# Minibinder substitutions against a Saccharopolyspora DUF3558 domain-containing protein

Target sequence: MFGLSACTGGGSSAGGGEETSSAPTSASSGSGLAGFNPCTFFKPEELTSFGVSTQSKDFTQVSFQPGCEWTGEKQTIGLQKNAEETVQSLGKGGGFDEFTPTTVAGREAAKMLTAGATGQGVCNYVVSAGGGIVLYQITGAMRDSVADPCGELKKIADQTASRLPE

Starting binder: NKRLFIEFLLKLLRILVVLLAENPEFDDKKPKEFFKEVMKIFNEIVGDDDEDLEEYVRESIEELSWEYRYRKRKYRERQ

Modelled complex:
């Protein structure tokens, strides 16, 4: 009757099964992310190995950067997508405490700290995917709960990013 | 209580962030120093005895840093 049960679940669609190659795969707009769902990306055993709950929560820092996060005792892991940026365009825009180009699972990527984030127990890795970017994030429960937030996050990204849309 | 006070301050900060993003005198170094000082102030208010509040503050300030960056870019595109 309220159809709400079906419609409210729309954001949980499995992105991995959407091999819709008919989408413009060579477009620079990141359209290959349209079917990607950050909230179903990580496997339960991966989340457990990261020390976080398998229950996700919405994690949308800005409206064009939807995603989910998973919280554990020492850290929260986040995953977001942004179809409007590339690693290069994000880096050119500046305004980060740090933006260090790197490679993740053979993809163009960057380690990134937002303005003011240095020393606060947070880190980001932005990874090229589907013509846009996917953003991995770690946040320590306390600013010193995780000894090396960027190192921990890099391991998670290296382990999982091969499954991101091309 | 402390959480409600923090939430109120973050709302005021969001308004300020929008104004600063549209201020051409607020150049490259000022945003980084601004958010560094904001983080320091909020860390002092929170203290070190509430993990949920600490995490909330860090995530909220990072969100505002993204908002600032986005609004600054859009402002520049309109000029």
């Amino acid at each position: 009757m309220f159809g709400l049960s079906a419609c409210t679940g729309g954001g949980s669609s499995a992105g991995g099964g959407e091999e819709t190659s008919s989408a413009p795969t060579s477009a620079s707009s990141g359209s290959g992310l349209a079917g990607f769902n950050p909230c179903t990306f990580f496997k339960p055993e991966e989340l457990t190995s990261f020390g976080v709950s398998t229950q996700s929560k919405d994690f949308t820092q800005v409206s064009f950067q939807p995603g989910c996060e998973w919280t554990g005792e020492k850290q929260t892991i986040g995953l977001q997508k942004n179809a409007e940026e590339t690693v290069q365009s994000l880096g050119k825009g500046g305004g980060f405490d740090e933006f260090t180009p790197t490679t993740v699972a053979g993809r163009e990527a960057a380690k990134m700290l937002t303005a003011g984030a240095t020393g606060q127990g947070v880190c980001n890795y932005v990874v090229s995917a589907g013509g846009g970017i996917v953003l991995y994030q770690i946040t320590g429960a306390m600013r010193d709960s995780v000894a090396d937030p960027c190192g921990e996050l890099k391991k998670i990204a290296d382990q999982t990013a091969s499954r991101l849309p091309e | 209580n402390k959480r409600l006070f923090i939430e109120f301050l973050l709302k005021l900060l969001r308004i300020l962030v929008v104004l600063l993003a549209e201020n051409p005198e607020f150049d490259d170094k000022k945003p980084k120093e601004f958010f560094k000082e904001v983080m320091k102030i909020f860390n002092e208010i929170v203290g070190d005895d509430d993990e949920d509040l600490e995490e909330y503050v860090r995530e909220s300030i990072e969100e505002l840093s993204w908002e600032y960056r986005y609004r600054k870019r859009k402002y520049r595109e309109r000029q």

Every structure and effect on binding here is a computed estimate, presumably reasonable but never measured.

## Ala39 and Arg54

With alanine in place of the binder's Met39 and arginine in place of its Glu54, the prediction is level with the starting design, which remains the current lead. The pose shifts, and Ala39 rests on target Ala115 instead of Gln120. Arg54 hydrogen-bonds to Gln120 but brings like charge near target Arg143. New salt bridges from binder Asp48 and Glu51 to Arg143 may compensate.

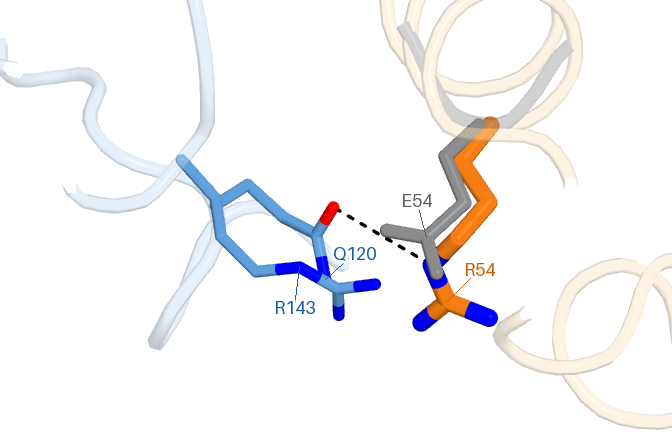
Arginine in place of Glu54 near target Gln120 and Arg143, with the old binder overlaid on the new pose, the old side chain gray, the new orange and target residues blue. Here and below, any dashes link polar atoms that lie close in one sampled model; the text counts only contacts that most of the models share.

## Arg39 and Ile62

Arginine in place of Met39 and isoleucine in place of Glu62 come out behind in the prediction. Arg39 extends along the target loop at Gly116, Ala117 and Gln120. Ile62 touches target Val122 and Gln137 but cannot make glutamate's hydrogen bonds to Thr114, Asn124 and Gln137, a plausible cost on this polar strand surface.

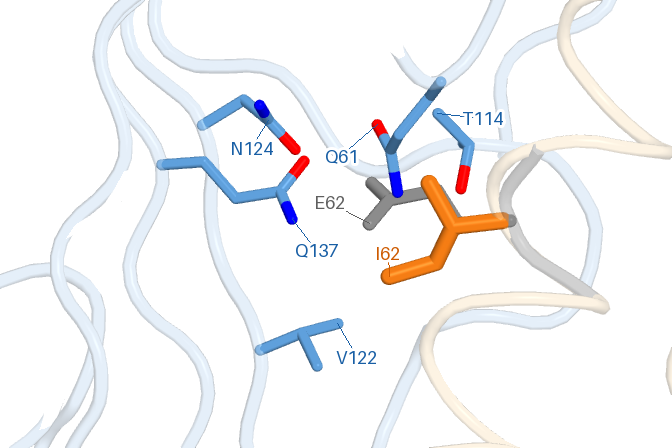
Isoleucine in place of Glu62, with target Thr114, Val122, Asn124 and Gln137.

## Leu48 and Asp59

Leucine in place of Asp48 and aspartate in place of Glu59 leave the prediction essentially unchanged. Position 48, in a binder loop, goes from grazing target Met142 to making no lasting contact. Asp59 is shorter but still puts negative charge beside target Glu69.

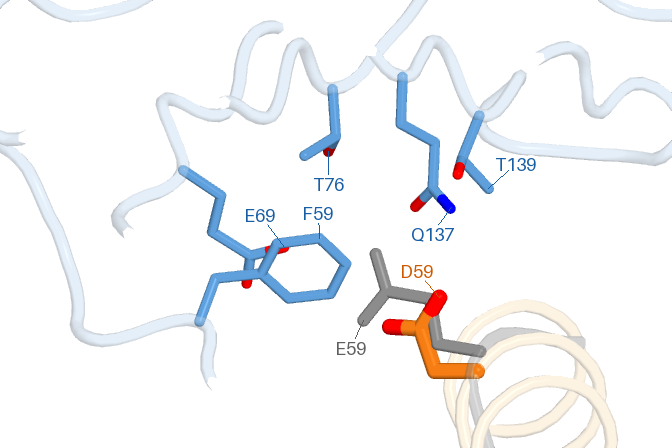
Aspartate in place of Glu59, with target Phe59, Glu69 and Thr139.

## Tyr59 and Lys69

A variant with tyrosine in place of Glu59 and lysine in place of Arg69 falls behind in the prediction. Tyr59 replaces the repulsion with a hydrogen bond to target Glu69 and lies against Phe59 and Thr139. Lys69 keeps arginine's contacts with target Gly94 and Phe96 but loses Leu90 and Gly93. Either substitution could be responsible.

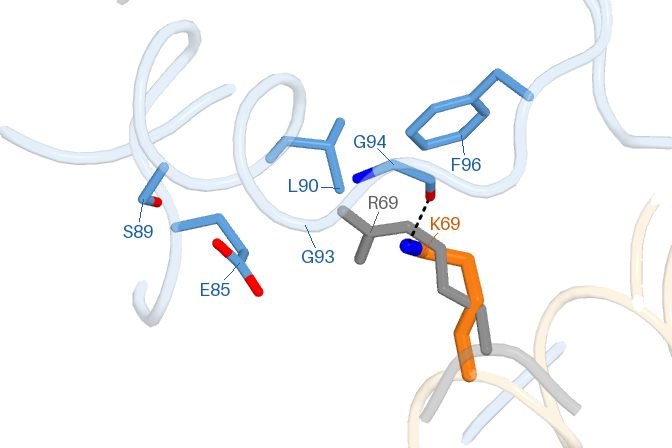
Lysine in place of Arg69, with target Leu90, Gly93, Gly94 and Phe96.

## Gln59 and Asn65

Glutamine in place of Glu59 and asparagine in place of Ser65 come out ahead in the prediction, and both enter the current lead. Gln59 hydrogen-bonds to target Glu69, touches Thr139 and bonds through its backbone to Gln61. Where serine only brushed the target, Asn65 meets Thr114 and bonds to the Ala115 backbone. Removing repulsion and adding a backbone bond could both help.

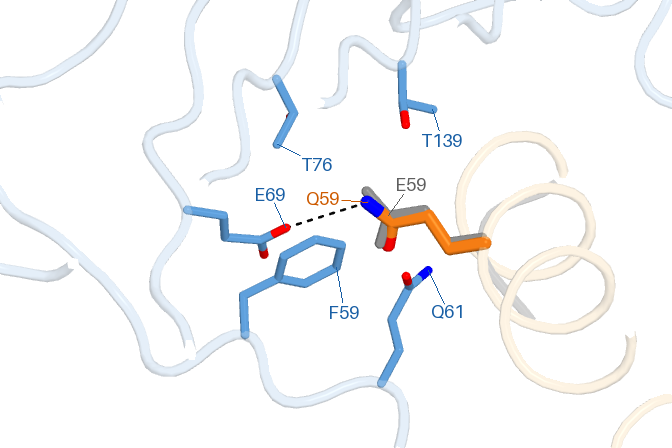
Glutamine in place of Glu59, with target Gln61, Glu69 and Thr139.

## Glu58, Thr59, Ile65 and Ala69

Glutamate in place of Arg58, threonine in place of Gln59, isoleucine in place of Asn65 and alanine in place of Arg69 put the prediction far behind. No reliable pose emerges, so new contacts cannot be read. All four original side chains made hydrogen bonds, with Arg58 reaching the backbone of target Gln120, Gly140 and Ala141. Their combined removal may leave too little to position the binder's third helix.

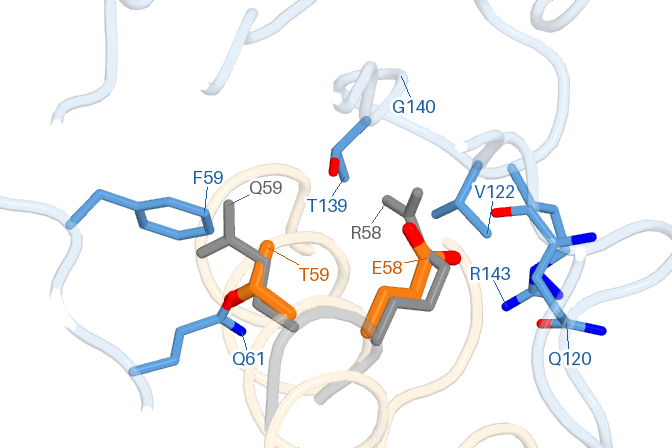
Glutamate in place of Arg58 and threonine in place of Gln59, with target Gln61, Gln120, Thr139 and Gly140.

## Arg32, Leu55, Met58 and Gln69

This variant has arginine in place of Lys32, leucine in place of Glu55, methionine in place of Arg58 and glutamine in place of Arg69, and it trails far behind in the prediction. Arg32 gains a salt bridge to target Asp97, and Gln69 preserves the Gly94 and Phe96 contacts. However, Leu55 loses the hydrogen bond to target Thr76, and Met58 loses arginine's backbone bonds. Nonpolar side chains facing these polar groups are the likeliest problem.

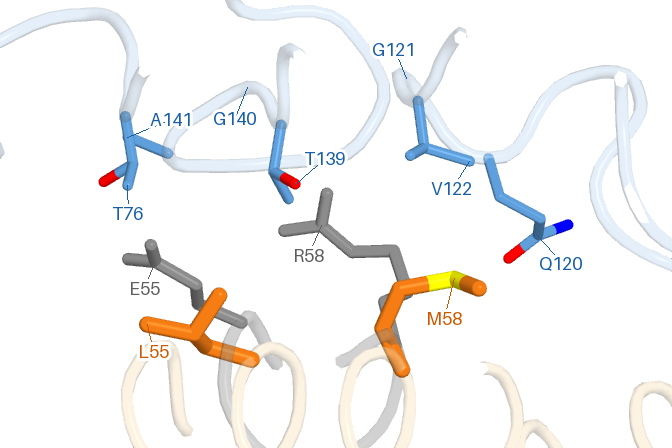
Methionine in place of Arg58 and leucine in place of Glu55, with target Thr76, Gln120, Gly140 and Ala141.

## Thr65 and Leu76

The prediction for threonine in place of Asn65 and leucine in place of Arg76 comes out behind. Binder position 76 has no lasting target contact either way. Thr65 only skims target Thr114 and Ala115, suggesting that asparagine's longer reach matters, and nearby binder Glu62 loses its bond to Thr114.

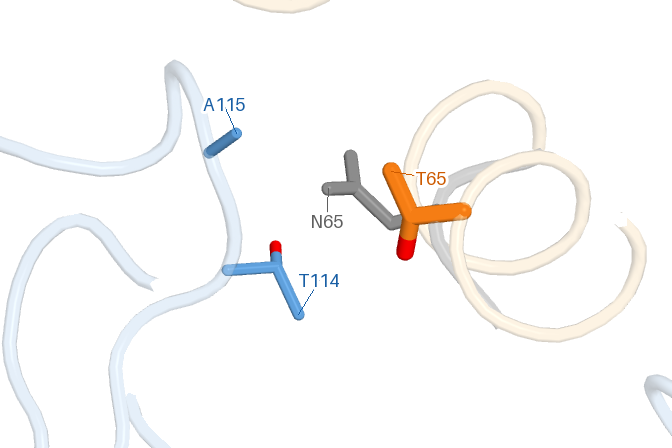
Threonine in place of Asn65, with target Thr114 and Ala115.

## Glu48 and Ile70

Glutamate in place of Asp48 and isoleucine in place of Tyr70 also land behind the current lead in the prediction. Glu48 finds no steady partner. Ile70 still touches target Phe64, perhaps less effectively than an aromatic ring, while binder Trp66 loses target Val62 and binder Arg73 loses its salt bridge to Glu84.

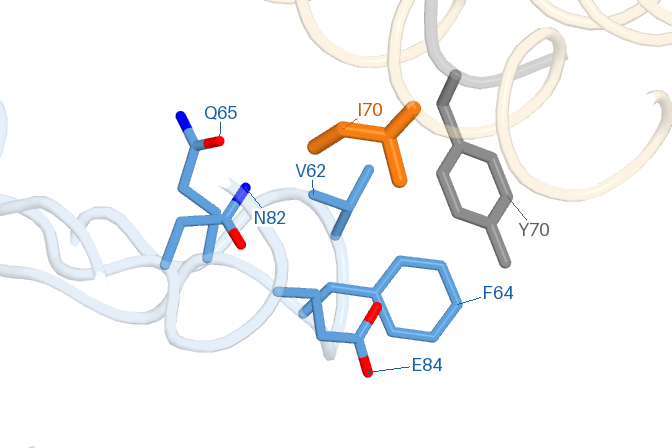
Isoleucine in place of Tyr70, with target Val62, Phe64 and Glu84.

## Asp32, Asp54, Val70 and Lys73

With aspartate in place of Lys32, aspartate in place of Glu54, valine in place of Tyr70 and lysine in place of Arg73, the variant finishes behind in the prediction. Asp32 largely withdraws from target Ala115, and Asp54 keeps Met142 but loses Arg143. Val70 retains target Phe64, while Lys73 pairs with Glu85 but no longer Glu84. Every side chain is shorter, so lost reach may be the shared cost.

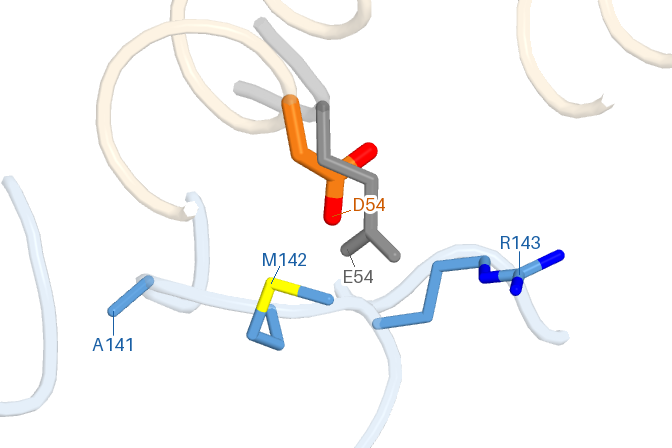
Aspartate in place of Glu54, with target Ala141, Met142 and Arg143.

## Phe36 and Asp55

Phenylalanine in place of Lys36 and aspartate in place of Glu55 fall behind in the prediction. Position 36 hardly reaches the target with either residue. Asp55 appears too short to keep the hydrogen bond to target Thr76, and binder Gln59 exchanges its bond to target Glu69 for others.

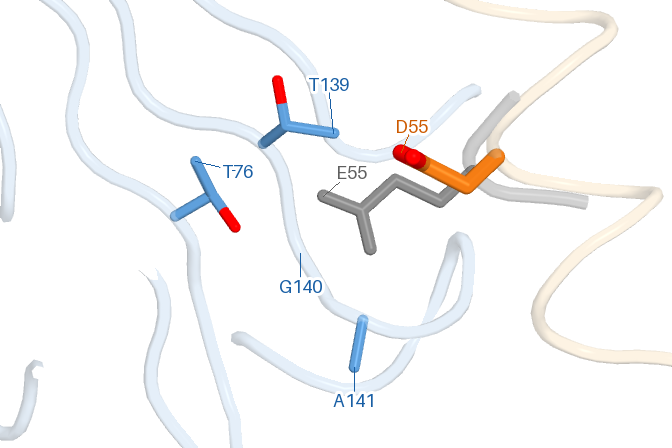
Aspartate in place of Glu55, with target Thr76 and Thr139.

## Gln31 and Tyr39

Glutamine in place of Pro31 and tyrosine in place of Met39 move ahead in the prediction, giving a new current lead. Proline had no stable contact, whereas Gln31 bonds to the backbone of target Gly95 and touches Ala115. Binder Asp28 now bonds to Gly95 too. Tyr39 adds target Ala117 to methionine's Gly116 and Gln120 contacts. Together they seem to seat the binder's second helix more fully against these glycine-rich loops.

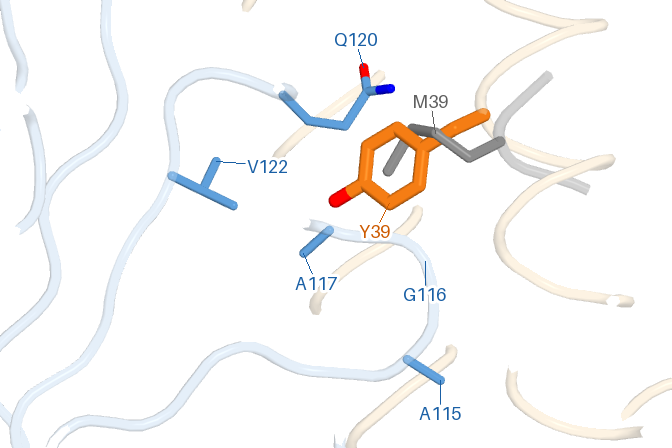
Tyrosine in place of Met39, with target Gly116, Ala117 and Gln120.

## Ile54 and Gln55

Isoleucine in place of Glu54 and glutamine in place of Glu55 make no real difference to the prediction, and neither is kept. Ile54 stays on target Met142 but gives up the Arg143 backbone bond. Gln55 trades target Thr76 for the Ala141 backbone, suggesting that a long polar residue here can use other partners.

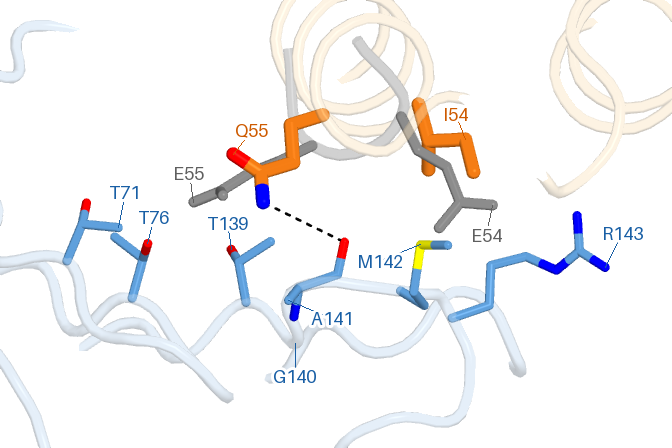
Glutamine in place of Glu55 and isoleucine in place of Glu54, with target Thr76, Ala141, Met142 and Arg143.

## Ala28, Val31, Gln58 and His62

Alanine in place of Asp28, valine in place of Gln31, glutamine in place of Arg58 and histidine in place of Glu62 come out even in the prediction, so the current lead stands. Both hydrogen bonds to target Gly95 disappear, and Gln58 keeps only the Gln120 backbone bond. His62 trades target Thr114 for bonds to Gln80 and Gln137, possibly offsetting those losses. Arg58 is therefore replaceable in at least this combination.

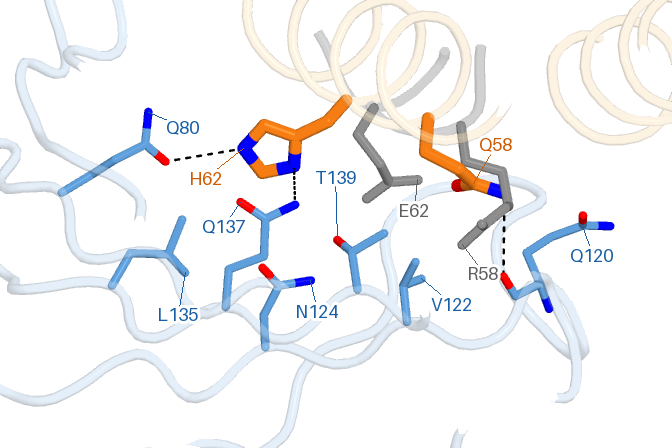
Glutamine in place of Arg58 and histidine in place of Glu62, with target Gln80, Gln120 and Gln137.

## Arg36 and Gln51

Arginine in place of Lys36 and glutamine in place of Glu51 tie with the current lead in the prediction and are set aside. Arg36, like lysine, just grazes target Gly116. Gln51 keeps target Met142 and adds Ala141, so negative charge seems unnecessary here.

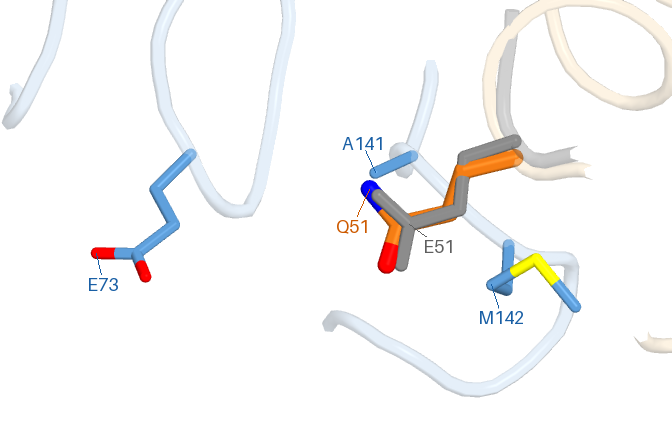
Glutamine in place of Glu51, with target Ala141 and Met142.

## Arg32, Lys55, Phe66 and Met69

Arginine in place of Lys32, lysine in place of Glu55, phenylalanine in place of Trp66 and methionine in place of Arg69 come out ahead in the prediction, and all are kept. Arg32 stays on target Phe96 and Ala115. Lys55 bonds to target Thr71 as well as Thr76. Phe66 loses target Gln61 and Leu90 but gains Val62 while retaining Gln65, Met112 and Leu135. Met69 gives up backbone bonds to target Gly94 and Gly95 yet stays on Phe96. The added threonine bond and hydrophobic fit may both contribute, though no substitution is isolated.

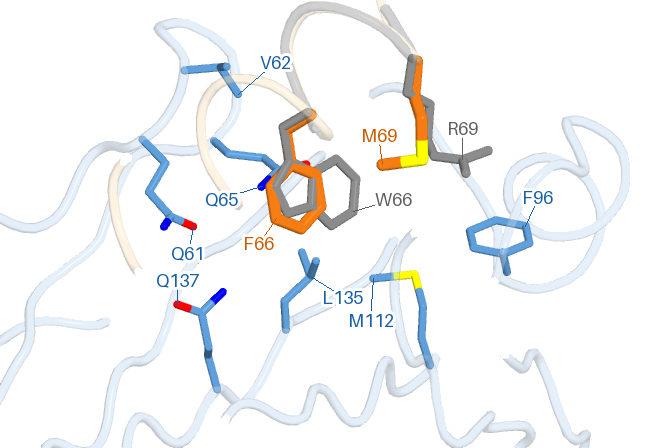
Phenylalanine in place of Trp66 and methionine in place of Arg69, with target Val62, Phe96, Met112 and Leu135.

## What the target wants

That variant is the best overall, far ahead of the start in the prediction, with a confidently modelled interface.

Final binder: NKRLFIEFLLKLLRILVVLLAENPEFDDKKQREFFKEVYKIFNEIVGDDDEDLEKYVRQSIEELNFEYMYRKRKYRERQ

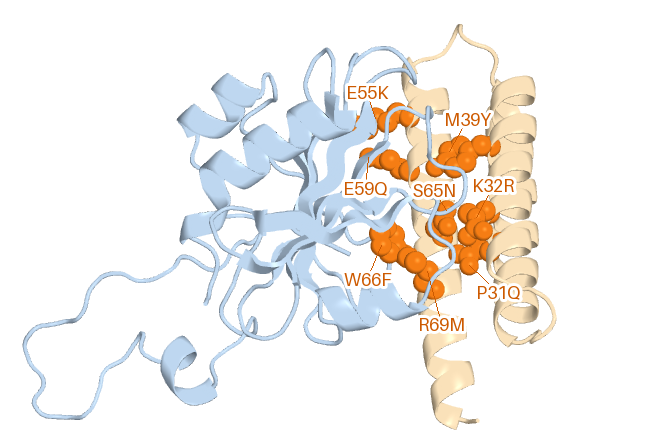
The final complex, with the target pale blue, the binder pale orange and side chains differing from the start as orange spheres.

Substitutions always came in groups, so individual preferences are inferences. Along the binder's third helix, the predictions favor a long polar residue at 55 near target Thr71 and Thr76, and hydrogen-bond donors at 58 for the backbone around Gln120. They also favor neutral glutamine at 59 facing target Glu69, a polar residue at 62, and asparagine at 65 for the Ala115 backbone.

Further along, the favored binder has an aromatic ring at 66 against target Met112 and Leu135, methionine or arginine at 69 on Phe96, tyrosine at 70 on Phe64, and arginine at 73 for Glu84 and Glu85. On the second helix, Gln31, Arg32 and Tyr39 cover the target loops around Gly95 and Ala115. Binder positions 36 and 48 offer little contact, while 51 and 54 tolerate some change.

The predictions discourage aliphatic side chains at 55, 58 and 62, shorter ones at 55, 65 and 70, and removing several of the third helix's hydrogen bonds without supplying others.